# Designing a minibinder against a CheW-like domain

How can a small protein grip a surface where nonpolar side chains lie among polar groups and exposed backbone? Burying the former is favorable, but covering the latter strips away water that new hydrogen bonds must replace. We study this problem with an 82-residue helical binder and a CheW-like domain-containing protein from Enterobacteriaceae. Every structure and binding outcome here is computed rather than measured.

Target sequence: MSQQLEQILALNHGEKPECESVDEPQRTLVLFQLAENNFAFYGAQIKEILAERPISWVPCCAPMLEGVINYRGRVESVMRLDSLIDKPVANPAGKRTILIGCGEKMQSGILIDKLIDVLEVAESQIHQPGDSLPPVLQTIAAGVVNVAETWFTLLDLDLVFDRYQETSGYEVSH

Starting binder sequence: SFYDHFTKEQIIQLLEIILIIFGFNEKGLRKYLKDPEVQKMLDKIMKKYLTPKEAKEIKEKLKNGGDPNDIMKDLIAKIRKN

Here is the predicted structure of the unmutated complex.
Amino acid sequence: MSQQLEQILALNHGEKPECESVDEPQRTLVLFQLAENNFAFYGAQIKEILAERPISWVPCCAPMLEGVINYRGRVESVMRLDSLIDKPVANPAGKRTILIGCGEKMQSGILIDKLIDVLEVAESQIHQPGDSLPPVLQTIAAGVVNVAETWFTLLDLDLVFDRYQETSGYEVSH
Amino acid sequence: SFYDHFTKEQIIQLLEIILIIFGFNEKGLRKYLKDPEVQKMLDKIMKKYLTPKEAKEIKEKLKNGGDPNDIMKDLIAKIRKN
Repeated sequence: MSQQLEQILALNHGEKPECESVDEPQRTLVLFQLAENNFAFYGAQIKEILAERPISWVPCCAPMLEGVINYRGRVESVMRLDSLIDKPVANPAGKRTILIGCGEKMQSGILIDKLIDVLEVAESQIHQPGDSLPPVLQTIAAGVVNVAETWFTLLDLDLVFDRYQETSGYEVSH
Repeated sequence: SFYDHFTKEQIIQLLEIILIIFGFNEKGLRKYLKDPEVQKMLDKIMKKYLTPKEAKEIKEKLKNGGDPNDIMKDLIAKIRKN
């Protein structure tokens, strides 16, 4: 009854409810591109976004680890997200971005092709992932979201990290 | 080798990263530890930071098929102590 009117008046007077919208809870998303795919992580799971820097190779039998970097004086891993989703592709020549992802049990850099945007969406805009997602994405997706007429697959960083650990040292026959 | 320039603390951090990435998958950690390049890396690290007795103990545990997570934790602990 008067609830909508009060919210209209608050917006018109430049008053914005501090982080509590009764109508629309907000989630920060980090939108990015990897190969021809549009993905997102929750902003709460991304500690920092880094420009590409030299990555030191580490002996590894799996393609999931790109290498390590010096992150604020500490050694930090850099993981390849594409190694989980598709067959490995030739490394693109362009500069790439590192997302420092901090999950419940693990922190790592994640190598992406480019950052698209960091923005807020209403939680109601995040839909359940449909059966049309490729099977590998279904295991790590938290949802799908449309932003500016583009669909993004929202990944759950903790599920991504679980997948890395499940597939470490495990090779699919080529 | 890139790790030739790492400090002792950075070597510990590298080994901790390996344990975190592979430690939840025992098969994956065993496969990783059997890789010839990984063995060369571990041998160089052990020669630099462990006594010959400590290095022999770690190598014997790896050959005897002990829990790879415990072996890696033991290696890290020995490096920290020295």

The binder's first helix lies across target strand residues V75 to S77, while its second and third helices meet the target loop around P59 and C60. Mutations always refer to the binder. Each design is built on, and compared with, the best so far, called the current lead.

## Design 1: Q13W

If we introduce Q13W, the prediction is looser binding. Binder Q13, in the first helix, rests against target R74 and V75 and hydrogen-bonds to the V75 backbone. Tryptophan yields no reliable pose, perhaps because its bulky ring cannot fit this polar contact. The starting binder remains the current lead.

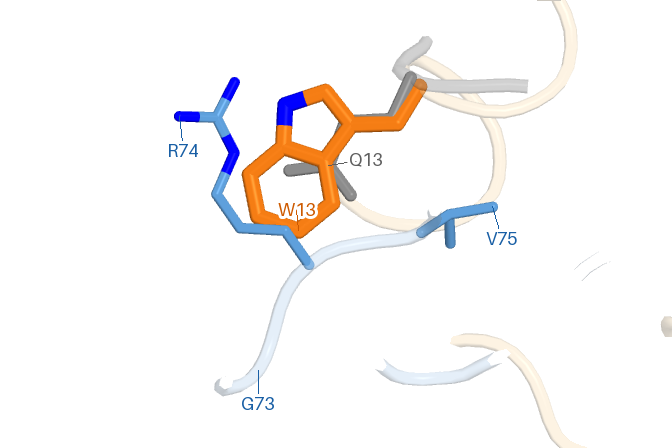
Q13W near target G73, R74 and V75, with the old side chain gray, the new one orange and target residues blue. Here and below, any dashes link polar atoms that lie close in one sampled model; the text goes by what most predictions agree on, which may be fewer bonds.

## Design 2: Y32M

Per the model, binding after Y32M moves sharply upward. In the second helix, tyrosine packs against target P59 and C60 and hydrogen-bonds to the P59 backbone. Methionine gives up that bond and lies against target C60 and Y170.

Binder I18 now reaches target C60, binder F22 reaches target L65, and binder D35 hydrogen-bonds to target Y170, although binder F2 and Q13 lose some packing. A flexible nonpolar chain probably lets its neighbors settle closer. This design becomes the current lead.

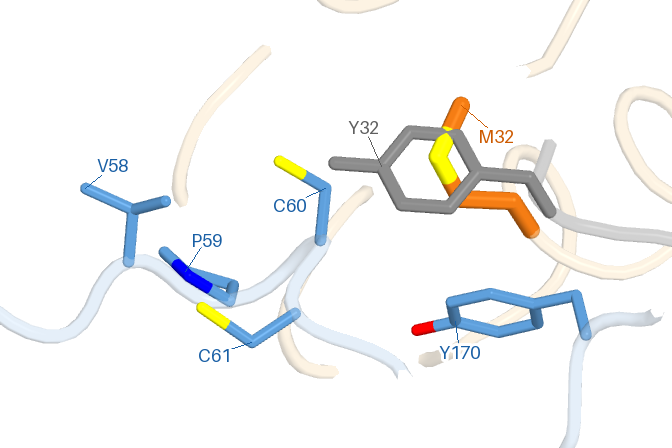
Y32M with target V58, P59, C60, C61 and Y170.

## Design 3: I21A/E37K

Introducing I21A/E37K greatly decreases predicted affinity. Binder I21, in the first helix, packs against target L65 and M79, whereas alanine only grazes the surface, and binder F22 loses target M64 and L65. Position 37, in the third helix, makes little contact either way. Lost nonpolar packing is the likelier cause, but the mutations are not tested separately.

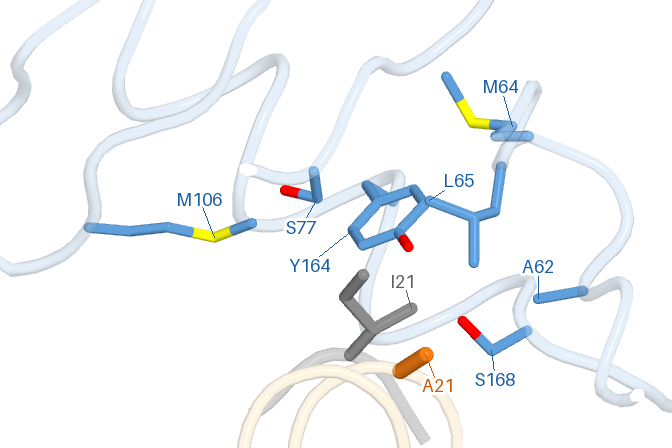
I21A with target A62, M64, L65, S77, M106, Y164 and S168.

## Design 4: F22L

Here F22L lowers predicted binding. The phenylalanine, also in the first helix, covers target A62, M64, L65 and S168. Leucine makes only glancing contacts, and binder I21 loses target M79. Hydrophobicity alone seems insufficient where a broad ring fits.

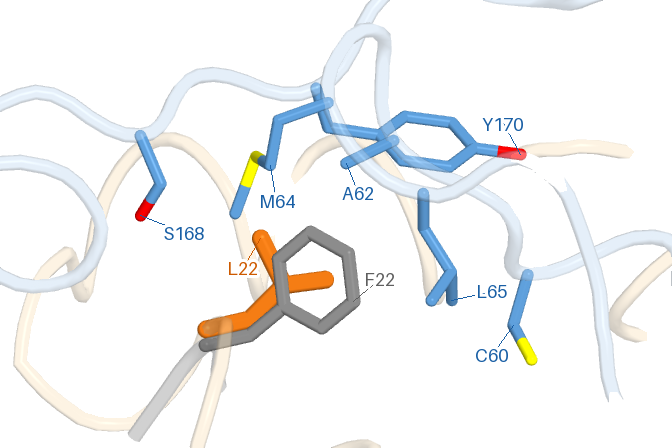
F22L with target C60, A62, M64, L65, S168 and Y170.

## Design 5: G28V/D35T

With G28V/D35T, the binder is expected to bind much less tightly. Valine in the second helix adds packing against target G169. However, binder loop residue D35 hydrogen-bonds to target Y170 and S173, and threonine keeps no steady contact. Binder M32 also loses target Y170. Losing this polar anchor may explain the drop, though valine could contribute.

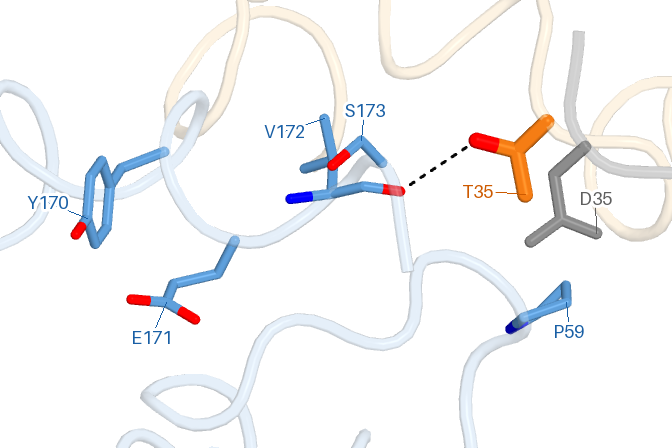
D35T with target P59 and Y170 to S173.

## Design 6: F2S

Computationally, the binder carrying F2S compares very unfavorably with the current lead. F2, in the binder's opening loop, packs against target S56. Serine instead hydrogen-bonds to the backbone of target W57. An exposed hydrogen bond, competing with water, is probably poor compensation for a large nonpolar ring.

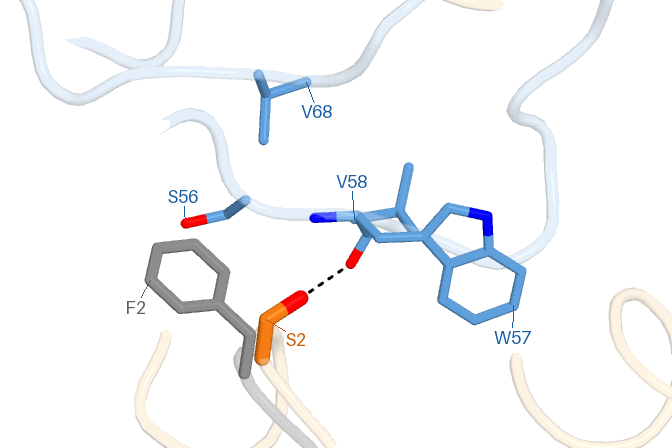
F2S with target S56, W57, V58 and V68.

## Design 7: M32A/D35Y

If we introduce M32A/D35Y, we see looser binding in the model. Alanine loses methionine's packing against target Y170 and merely brushes target C60. Tyrosine loses aspartate's hydrogen bonds and only skims target P59 and H174. Both mutations remove contacts with target Y170, so we cannot divide the blame.

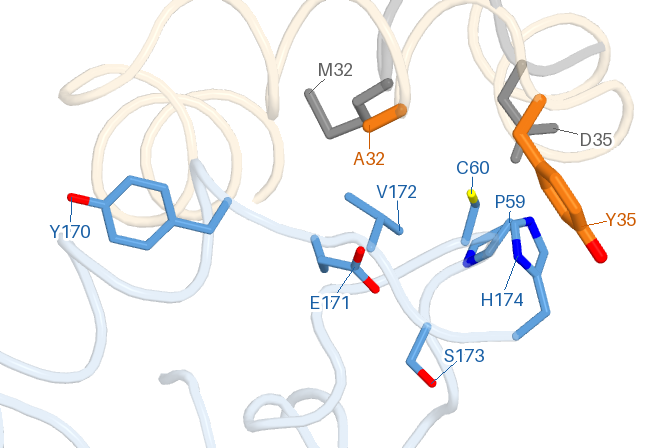
M32A/D35Y with target P59, C60 and Y170 to H174.

## Design 8: L14A

Per the model, binding after L14A moves steeply downward, and no dependable pose emerges. In the current lead, this first-helix leucine only lightly touches target V58, V68 and V75. Such contacts hardly explain the loss; leucine may instead support the binder's own packing.

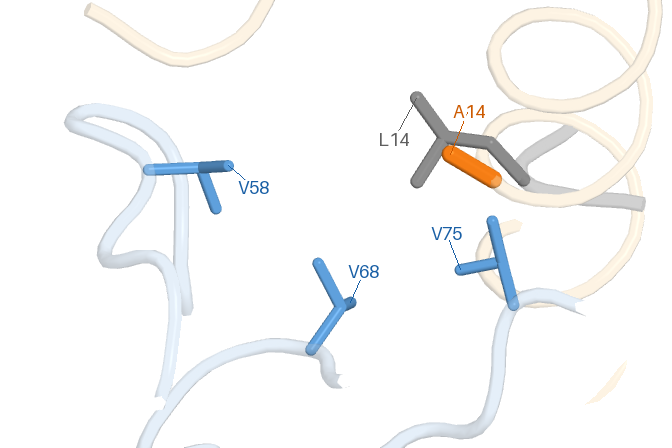
L14A with target V58, V68 and V75.

## Design 9: I20Y/D35I

Introducing I20Y/D35I decreases predicted affinity. In the first helix, tyrosine retains isoleucine's packing against target M106 and still hydrogen-bonds to target Q165. Isoleucine at 35 trades aspartate's hydrogen bonds for packing against target C60. The pose shifts, and binder I18, F22 and M32 lose contacts. This again suggests that D35 positions the binder, although its mutation is not isolated.

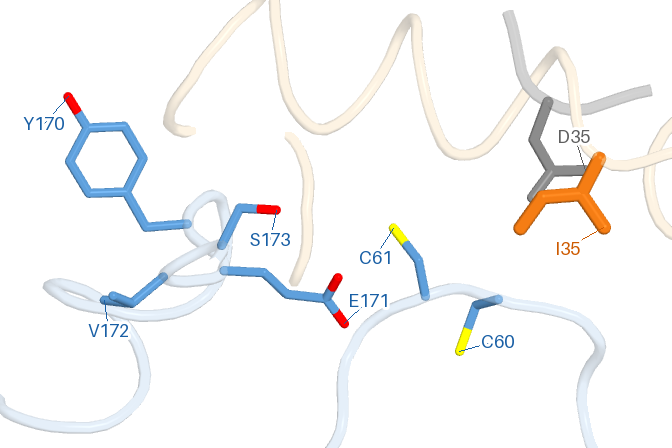
D35I with target C60, C61 and Y170 to S173.

## Design 10: L14M

Here L14M strongly lowers predicted binding. Like leucine, methionine only brushes target V58 and V75, while binder F22 loses target L65. These small changes leave the drop largely unexplained, but leucine's branched shape may matter.

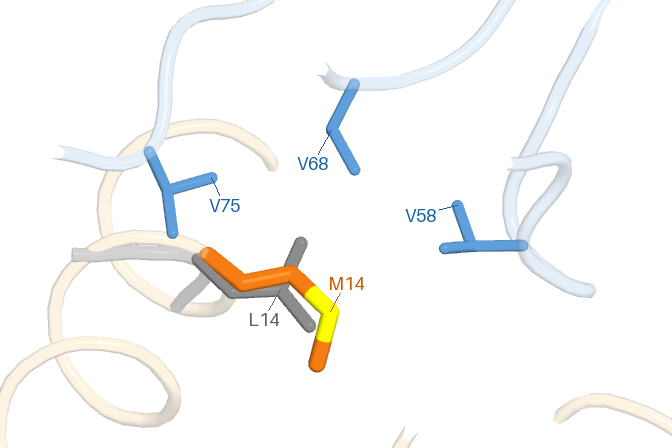
L14M with target V58, V68 and V75.

## Design 11: L14Q

With L14Q, the binder is expected to bind far less tightly, and its placement becomes uncertain. Glutamine puts a polar amide where leucine borders the target's valines. Since smaller, unbranched and polar replacements all fare badly, this position appears to need both leucine's shape and its hydrophobicity.

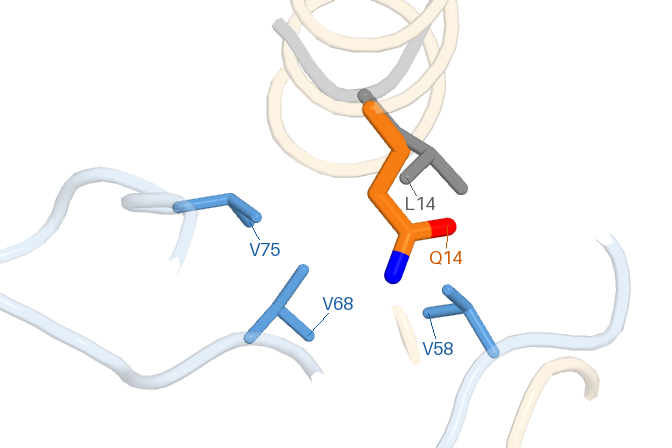
L14Q with target V58, V68 and V75.

## Design 12: I18M/F22M

Computationally, the binder carrying I18M/F22M compares unfavorably with the current lead. Methionine at 18 loosens the first helix's contact with target C60, and methionine at 22 no longer covers target M64 and L65. The result agrees with a preference for a ring at 22, though either mutation may contribute.

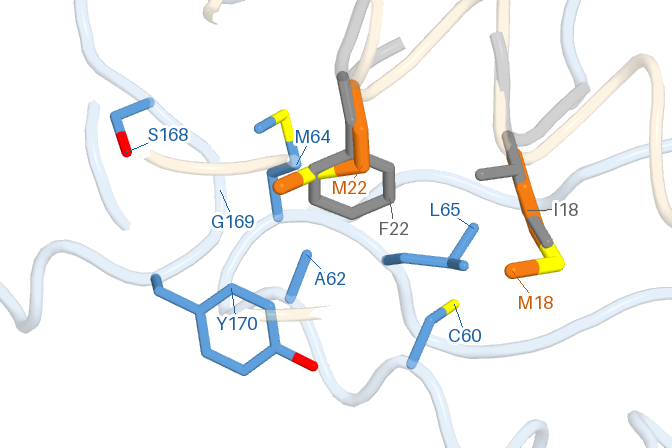
I18M/F22M with target C60, A62, M64, L65 and S168 to Y170.

## Design 13: I17M

If we introduce I17M, predicted binding stays about steady. Isoleucine, in the first helix, lies across target V75, E76 and S77, while methionine contacts target V68 and S77. The new nonpolar contact may offset losses elsewhere, including binder D35's bonds to target S173. The current lead keeps I17.

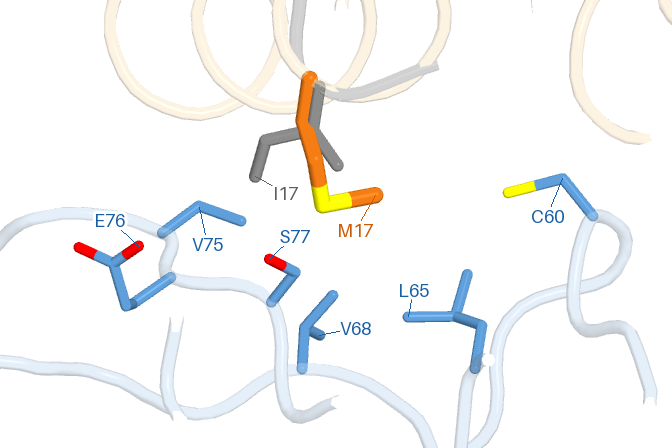
I17M with target C60, L65, V68, V75, E76 and S77.

## Design 14: F2Q

Per the model, binding after F2Q moves far downward. Glutamine packs against target W57 rather than S56. Despite some new contacts, binder I17, I21 and F22 lose target S77, M79 and M64, respectively. As with serine, a polar side chain seems unable to replace the ring.

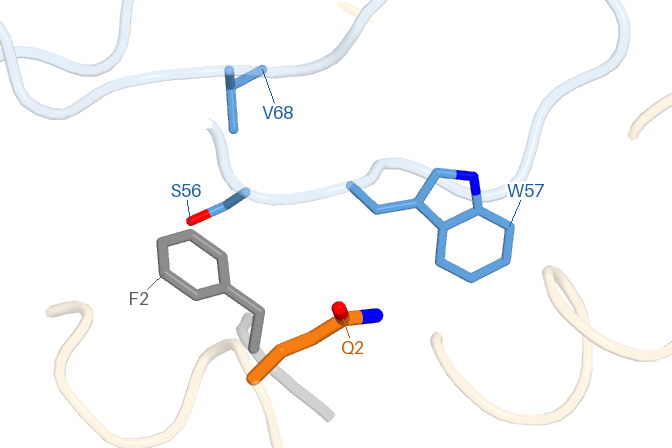
F2Q with target S56, W57 and V68.

## Design 15: Q10L

Introducing Q10L greatly decreases predicted affinity and leaves no convincing pose. Binder Q10, in the first helix, packs against target V75, a contact that leucine might seem to suit. The packing therefore does not explain the result; the amide may be needed near the target's polar backbone.

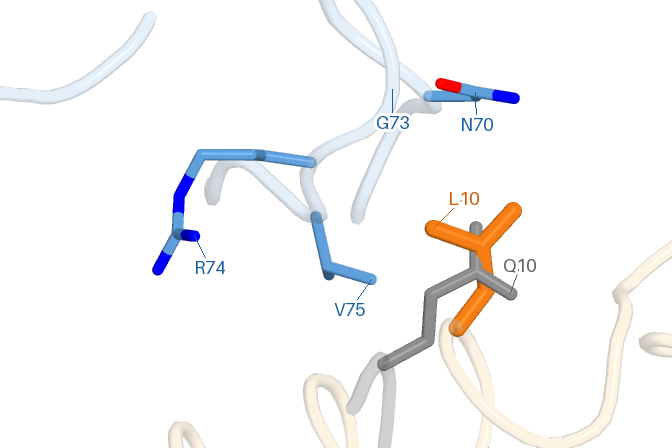
Q10L with target N70, G73, R74 and V75.

## Design 16: Q13D/E37Q

Here Q13D/E37Q raises predicted binding. Aspartate keeps glutamine's hydrogen bond to the target V75 backbone, packs against that valine and adds a salt bridge with target R74. Position 37 remains marginal to the interface, while binder F2 gains target V68. Charge pairing is the plausible benefit, but neither mutation is tested alone. Both enter the new current lead.

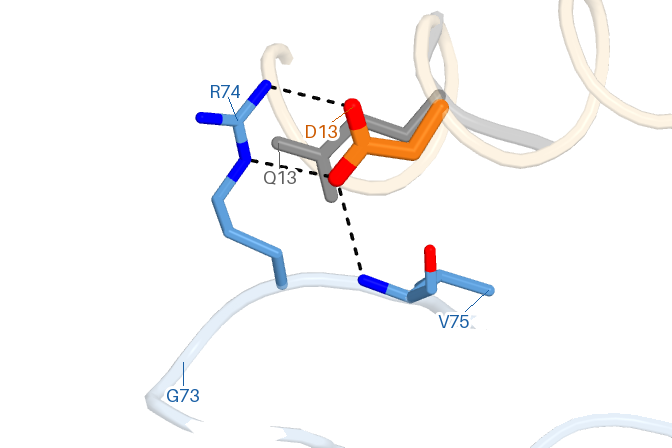
Q13D with target G73, R74 and V75.

## Design 17: D13E/M32V

With D13E/M32V, the binder is expected to bind much less tightly. Glutamate preserves the salt bridge to target R74 and the bond to the target V75 backbone. Valine keeps target C60 but loses methionine's contact with Y170. Binder D35's hydrogen bond to target Y170 disappears, as do binder Q10's bond to target G73 and binder I18's packing against target C60. Either valine's short reach or glutamate's extra length could be responsible.

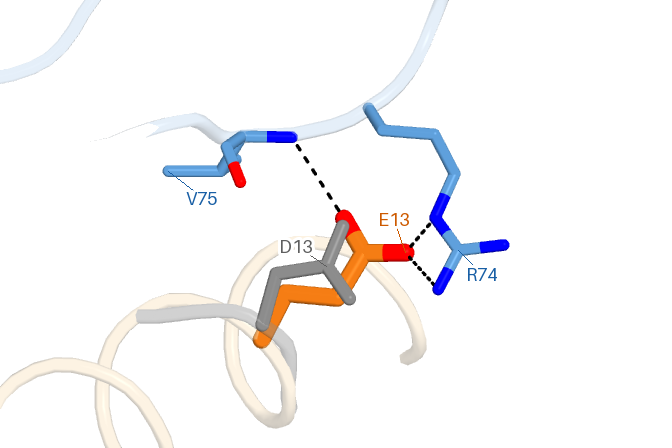
D13E with target R74 and V75.

## What this target wants from a binder

The best design overall is design 16, carrying Q13D/Y32M/E37Q. It is predicted to bind far better than the starting binder, with a confidently modelled interface.

Final binder sequence: SFYDHFTKEQIIDLLEIILIIFGFNEKGLRKMLKDPQVQKMLDKIMKKYLTPKEAKEIKEKLKNGGDPNDIMKDLIAKIRKN

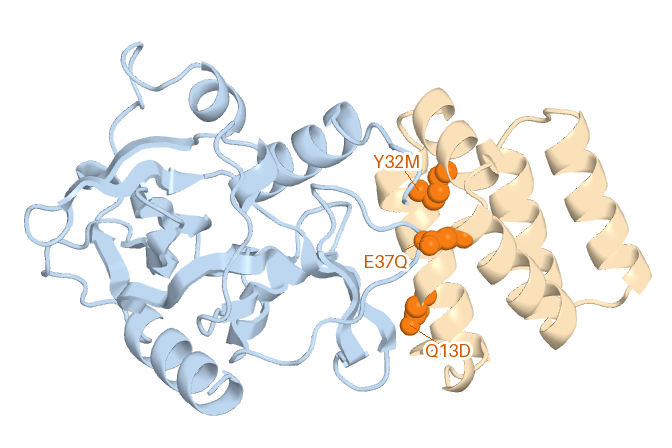
The final complex, with the target pale blue, the binder pale orange and side chains that differ from the start as orange spheres.

The predictions favor aromatic rings at binder positions 2 and 22, covering target S56 to V58 and target M64 and L65, respectively. They favor leucine at 14 and substantial nonpolar side chains at 18 and 21, while 17 accepts isoleucine or methionine. The clearest single gain is methionine at 32, against target C60 and Y170.

Polar side chains complete the favored interface: binder Q10 bonds to the target G73 backbone, binder D13 pairs with target R74, and binder D35 bonds to target Y170. Support for the aspartates comes from combined mutations and is less direct.

The predictions argue against polar replacements at 2, tryptophan at 13, leucine at 10 and smaller side chains at 22. They also discourage replacing L14, whose light contact with the target understates its apparent importance.